Minibinder changes against ribosomal protein bS20

The target is small ribosomal subunit protein bS20 from Chloroflexota.

Target sequence: MRKEGSLPKTKSVHGAARSAEKKRMRNRSVRSAIKTYITKTDNLIGAKEWGLAQETALATVSRIDRAVSKGIIHRNKAARLKSQLMKKLNQALPERSGG

Starting binder sequence: MDAALDLIERLIEEVPDPAQAEALNKIRTGAKLEDEDEDDIMQAIDQLPDSPERKQLDKAVRKLFQ

Co-folded model of the target and the binder:
Amino acid sequence: MRKEGSLPKTKSVHGAARSAEKKRMRNRSVRSAIKTYITKTDNLIGAKEWGLAQETALATVSRIDRAVSKGIIHRNKAARLKSQLMKKLNQALPERSGG
Amino acid sequence: MDAALDLIERLIEEVPDPAQAEALNKIRTGAKLEDEDEDDIMQAIDQLPDSPERKQLDKAVRKLFQ
């Protein structure tokens, strides 16, 4: 009677694995959304929608910073992404202001 | 043997996240790196104890994703 149970794995074991998978999918979704916002900013710059491009760029920076705080995006990658985004925006804006 | 490759091979064996191990293996094999690999690789490097070799590896990886 010492042999216990080859009881089925508990719900808490299955719940933990499912919870970890949901976290991975949410993190991947956050990274994908940031890539989409960067592309949206690039498209707005190409369309010469300066106000919307600036607004979208600032919102993108805010999303990147929150992703770093949550450990979803590495701080070094975030610094590079923000620098490249603002560089693109600043290069486009001076051309418009010259007119 | 390159000290950076030794660290990468050690990390591949030690990291619990299979996505991190897969991304590191792309460096070792010369496979194409994708945007998500940057996060996985840098997070894996952060798991190493501080050392001159870790600092050199971090610098080299940052150049890969410039």

Every structure and every effect on binding here comes from a computational prediction, with nothing measured.

1. The first mutant is E38S/D39T. In the binder's third helix, E38 touches target K77 and forms a salt bridge with R80, while D39 pairs with target R31 and K77 and hydrogen-bonds to the H74 backbone. Predicted binding is greatly reduced, and the starting design remains the parent sequence. The mutant cannot be placed reliably, probably because two carboxylates facing a basic surface are gone.

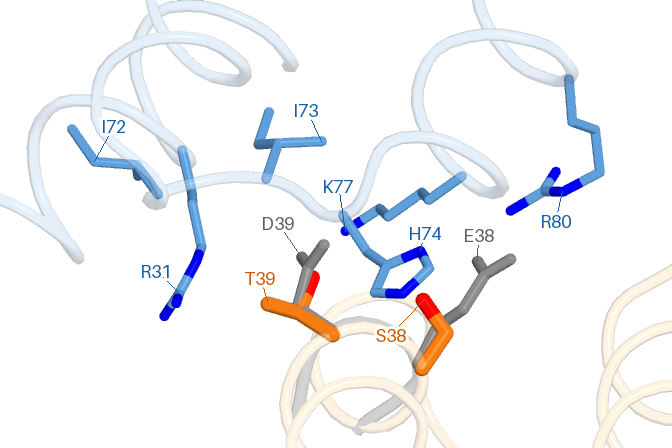
E38S/D39T laid onto the parent pose near target R31, H74, K77 and R80, with old side chains gray, new ones orange and target residues blue. Here and below, any dashes link polar atoms that lie close in one sampled model; the text follows the consensus of the predictions, so the two can differ.

2. D35I/D39N/D46N changes three binder aspartates: D35 contacts target K35 and K77, D39 bridges target R31 and K77, and D46 engages target H74 and R75. The mutant underperforms badly in silico. No dependable pose emerges. Asparagine keeps roughly the shape of aspartate, which suggests that charge matters, though the isoleucine could also be responsible.

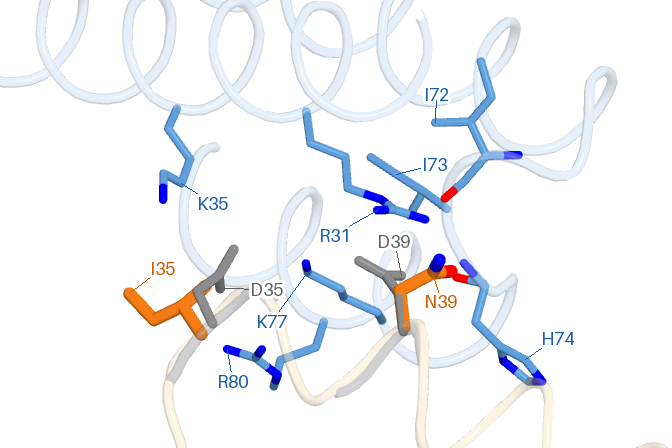
D35I/D39N overlaid on the parent pose, with target R31, K35, H74 and K77.

3. In A19T/D58Y, the old binder residues are A19, which rests against target R24, and D58 in the fourth helix, which grazes target N76. This mutant is predicted to bind better and becomes the parent sequence. T19 only brushes target R24, and Y58 skims target H74, R75 and N76. Binder R62 moves from target N76 to R80, and binder Q43 loses its hydrogen bond to target G71. These contacts do not clearly explain the gain.

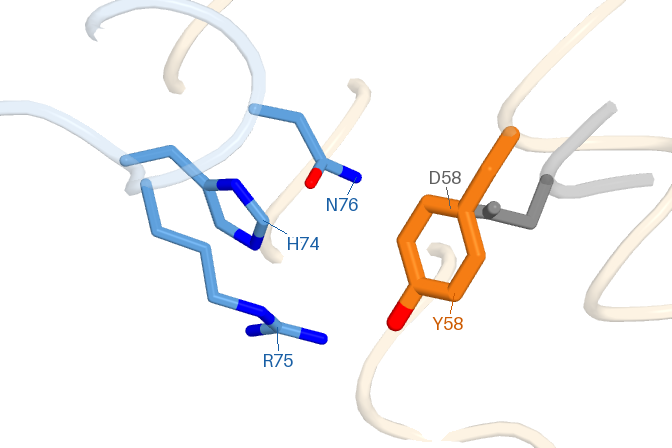
D58Y beside target H74, R75 and N76.

4. M42L/D46E alters binder M42, which lies against target H74 and N76, and binder D46, which hydrogen-bonds to target H74 and pairs with R75. The result is inferior by the score. L42 adds contact with target K77, while E46 keeps both polar interactions but packs less against target H74. The branched leucine or the longer acid may fit less comfortably around that histidine.

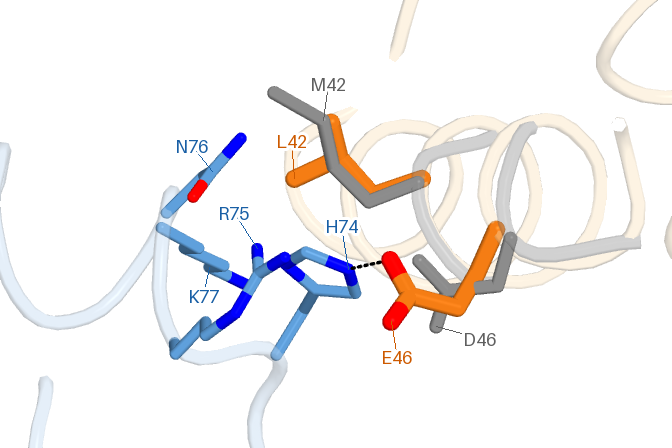
M42L/D46E with target H74, R75, N76 and K77.

5. M42L/Y58Q combines the same change opposite target H74 and N76 with replacement of the tyrosine that skims target H74 through N76. Predicted binding is reduced. L42 contacts target H74 and K77, and Q58 just reaches target N76. Leucine is common to this mutant and the previous one, making it a suspect, but it is never tested alone.

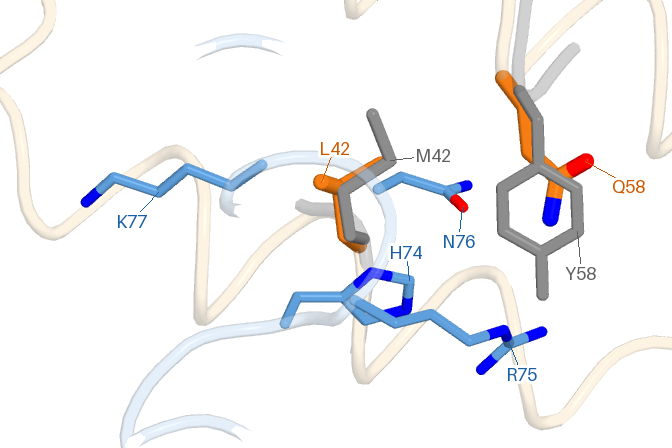
M42L/Y58Q near target H74, R75, N76 and K77.

6. Next is D35G/E36Q/Q43E. Binder D35 holds target K77 through a salt bridge and a backbone hydrogen bond, E36 leans on target R31, and Q43 lightly touches target G71 and H74. The mutant is predicted to bind much worse. Its placement is uncertain. Removing acids from 35 and 36 may weaken attraction to the target, and glycine may loosen the helix.

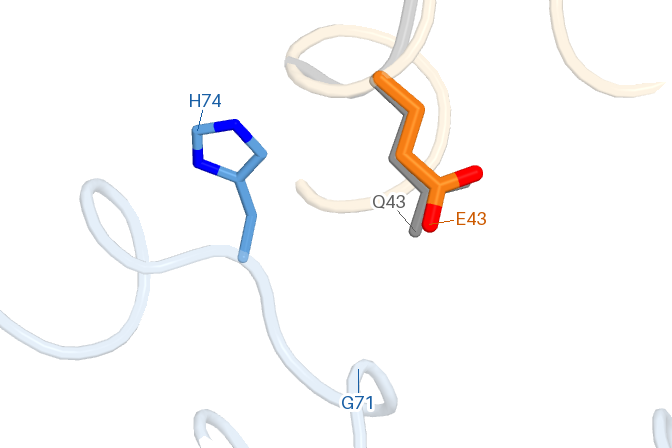
Q43E superimposed on the parent pose beside target G71 and H74.

7. E36D/M42G/Q43F changes binder E36, against target R31, M42, against target H74 and N76, and Q43, in faint contact with target G71 and H74. It outperforms the parent sequence by a wide margin in silico and takes its place. F43 lies along the target loop from G71 to H74, and the G42 backbone hydrogen-bonds to target H74. D36 still touches target R31, which gains a salt bridge from binder D40, while binder R62 and F65 lose interactions with target R80. Removing the methionine plausibly lets the loop approach as the phenyl ring covers it, although the individual contributions are unresolved.

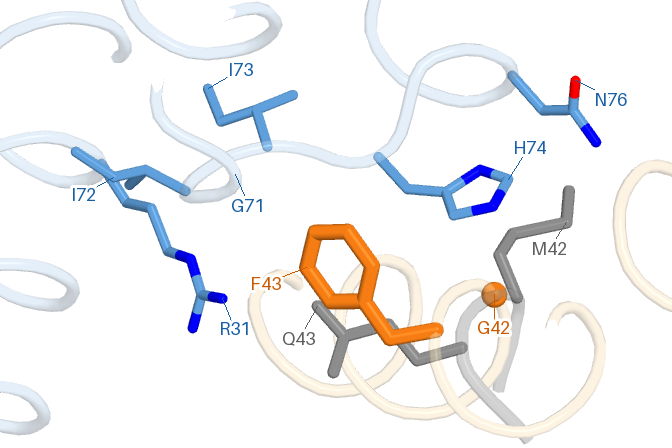
M42G/Q43F with target R31, G71 through H74, and N76.

8. E38D/F43Q shortens the binder acid paired with target R80 and replaces the ring on the target's G71 to H74 loop. Predicted binding is sharply reduced. The model finds no trustworthy arrangement, perhaps because polar glutamine cannot supply the ring's broad nonpolar face, or because aspartate has less reach.

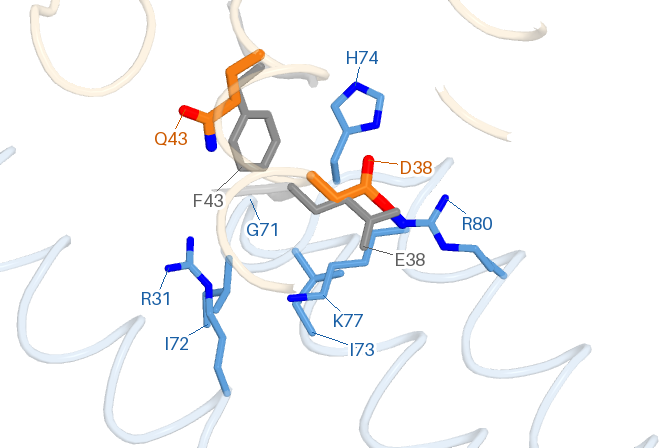
E38D/F43Q with target G71 through H74, K77 and R80.

9. F43M/D46E/Q66E involves the binder's loop-covering F43, its D46 at target H74 and R75, and its terminal Q66, which has no consistent partner. By the score, the mutant is far inferior. M43 misses target I72, E46 keeps the aspartate's contacts, and E66 remains free. Binder G42 loses its hydrogen bond to target H74, and binder R62 sits near the similarly charged target R80. A poorer fit along the loop is a likely contributor.

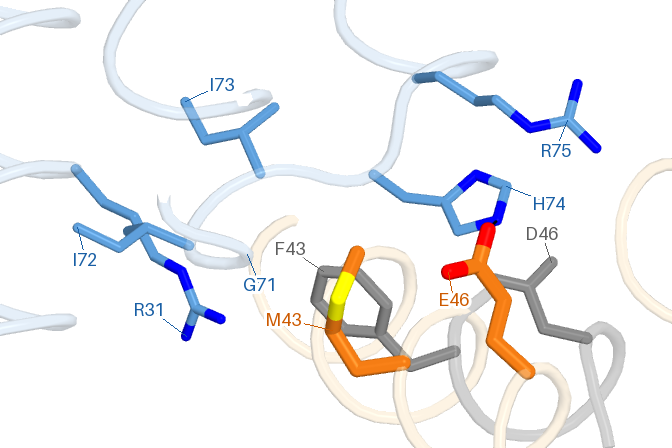
F43M/D46E beside target R31 and G71 through R75.

10. E38R/D39E/Y58E changes binder E38, paired with target R80, D39, paired with target R31 and K77, and Y58, which in this parent hydrogen-bonds to target R75. The mutant strongly underperforms in silico. It has no reliable bound structure. Arginine at 38 would be expected to repel target K77 and R80, though the other changes may add to the loss.

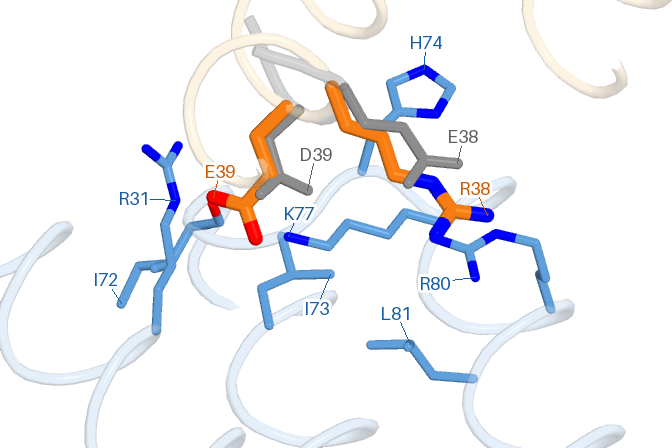
E38R/D39E laid onto the parent pose near target R31, K77 and R80.

11. In D36Q/E38D/G42T, binder D36 starts against target R31, E38 against target K77 and R80, and G42 hydrogen-bonded to target H74. Much worse binding is predicted. Q36 turns to target R28, D38 keeps both partners, and T42 touches target H74 without the backbone hydrogen bond. Binder R62 also meets the positive target R80. A side chain at 42 may hold the loop away, consistent with the earlier methionine and leucine designs.

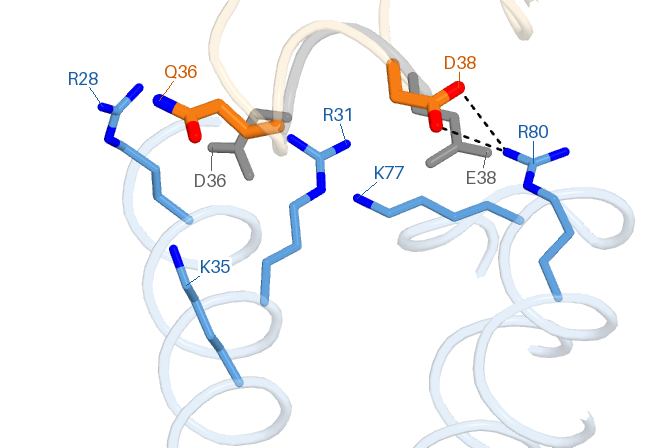
D36Q/E38D with target R28, R31, K77 and R80.

12. D36S/F43L replaces the binder aspartate next to target R31 and the phenylalanine spanning target G71 to H74. Predicted binding is heavily reduced, and the docking is too uncertain to read. Leucine is nonpolar but smaller and not flat, so hydrophobicity alone may be insufficient at 43. The missing charge at 36 is another possible cause.

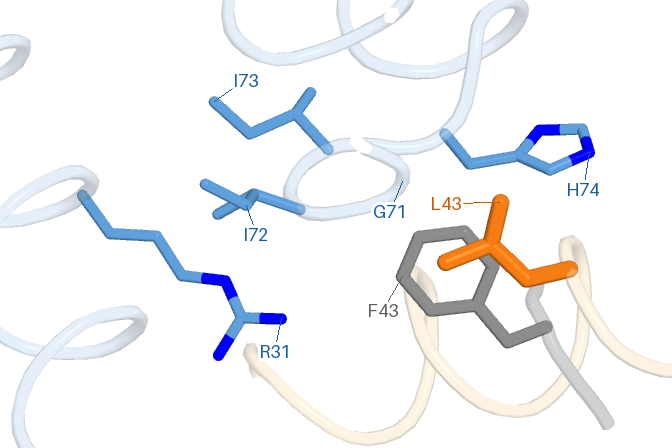
F43L beside target R31 and G71 through H74.

13. D39W/G42Y/F43E changes binder D39, which contacts target R31, I73, H74 and K77, along with binder G42 and F43 on the target loop. The mutant is markedly inferior by the score. The pose shifts: W39 touches target R31, I73, K77 and L81 without salt bridges, Y42 hydrogen-bonds to target N76, and E43 turns to target N27 and R31. Binder D46 loses its bonds to target H74 and R75. The new contacts apparently cannot replace the original hold on the loop.

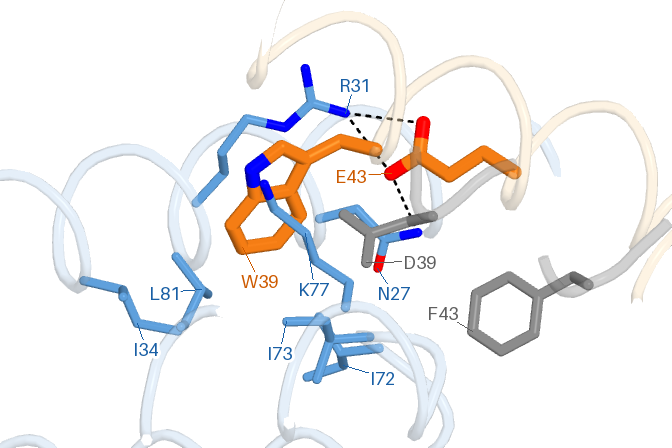
D39W/F43E with target N27, R31, I73, K77 and L81.

14. D39S/D46S puts serine in place of the binder acids that pair with target R31 and K77 and with target R75, respectively. This mutant is predicted to bind far worse. No convincing complex forms in the model, probably because short, neutral serines cannot reproduce those salt bridges.

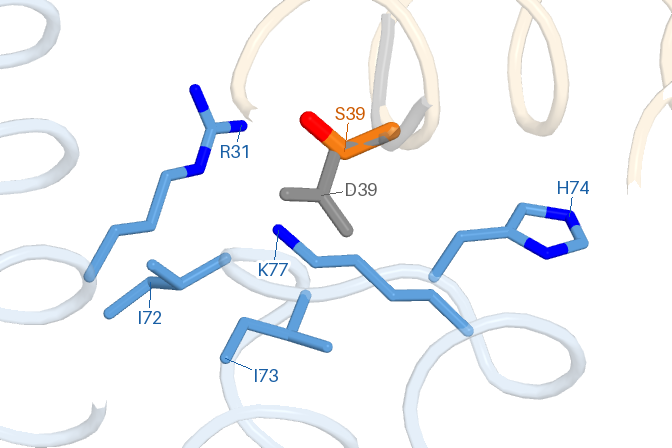
D39S overlaid on the parent pose near target R31, H74 and K77.

15. D39Q/F43S/F65W alters binder D39, between target R31 and K77, F43, on the target loop, and F65, which grazes target R80. In silico it underperforms severely. Its position on the target is unresolved. Losing both the central charge and the ring is a plausible cause, and the tryptophan's effect cannot be separated.

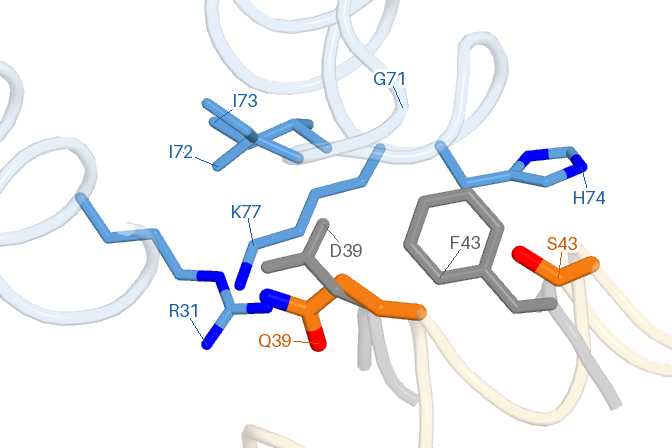
D39Q/F43S with target R31, G71 through H74, and K77.

16. E38F/Y58R replaces binder E38, salt-bridged to target R80, and binder Y58, hydrogen-bonded to target R75. Predicted binding is greatly reduced. F38 rests against target N76 and K77 with no salt bridge, R58 brings positive charge near target R75, and binder D35 loses its backbone hydrogen bond to target K77. Lost attraction and added repulsion probably combine.

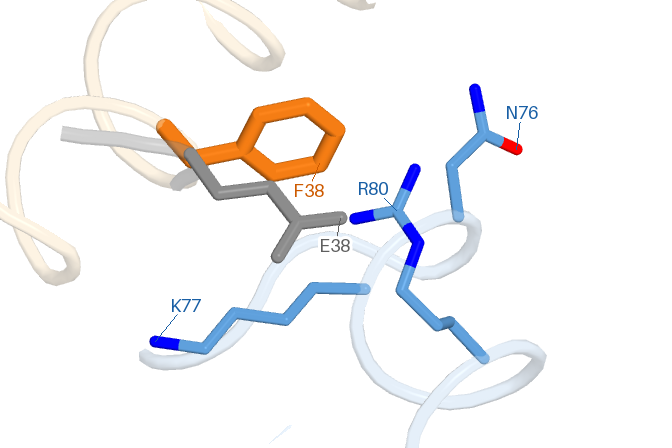
E38F beside target N76, K77 and R80.

The best design is mutant 7, which carries A19T/E36D/M42G/Q43F/D58Y relative to the start. It is predicted to bind far better than the starting design, with a confidently modelled interface.

Final binder sequence: MDAALDLIERLIEEVPDPTQAEALNKIRTGAKLEDDDEDDIGFAIDQLPDSPERKQLYKAVRKLFQ

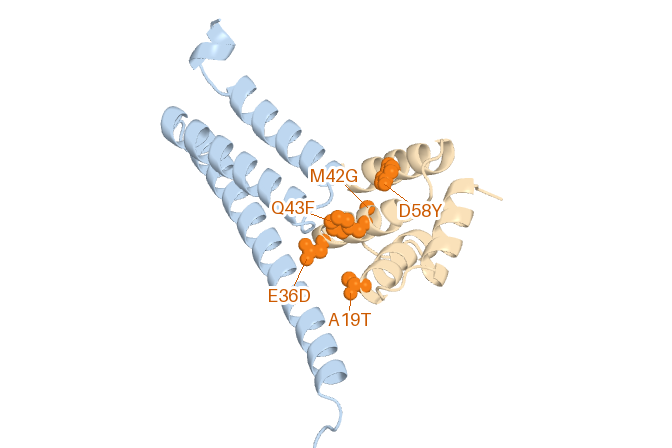
The whole final complex, with the target pale blue, the binder pale orange and side chains that differ from the start as orange spheres.

The predictions favor an acidic third helix fitted closely to the target's G71 to H74 loop and the basic residues around it. Binder D39 is central, pairing with target R31 and K77 and hydrogen-bonding to the H74 backbone. Around it, D35 pairs with target K77, E38 with target R80, D40 with target R31 and D46 with target R75, while D36 rests against target R31. At the loop, the favored binder combination is glycine at 42, leaving room for a backbone hydrogen bond, and a flat aromatic phenylalanine at 43. Tyrosine at 58 adds a hydrogen bond to target R75.

The predictions disfavor neutralizing these acids, placing positive charge at 38 or 58, adding bulk at 42, or replacing the ring at 43 with a polar or aliphatic side chain. Even swaps between aspartate and glutamate at 38, 39 and 46 appear only in mutants predicted to bind worse. Since every mutant combines changes, each preference at a single position remains an inference.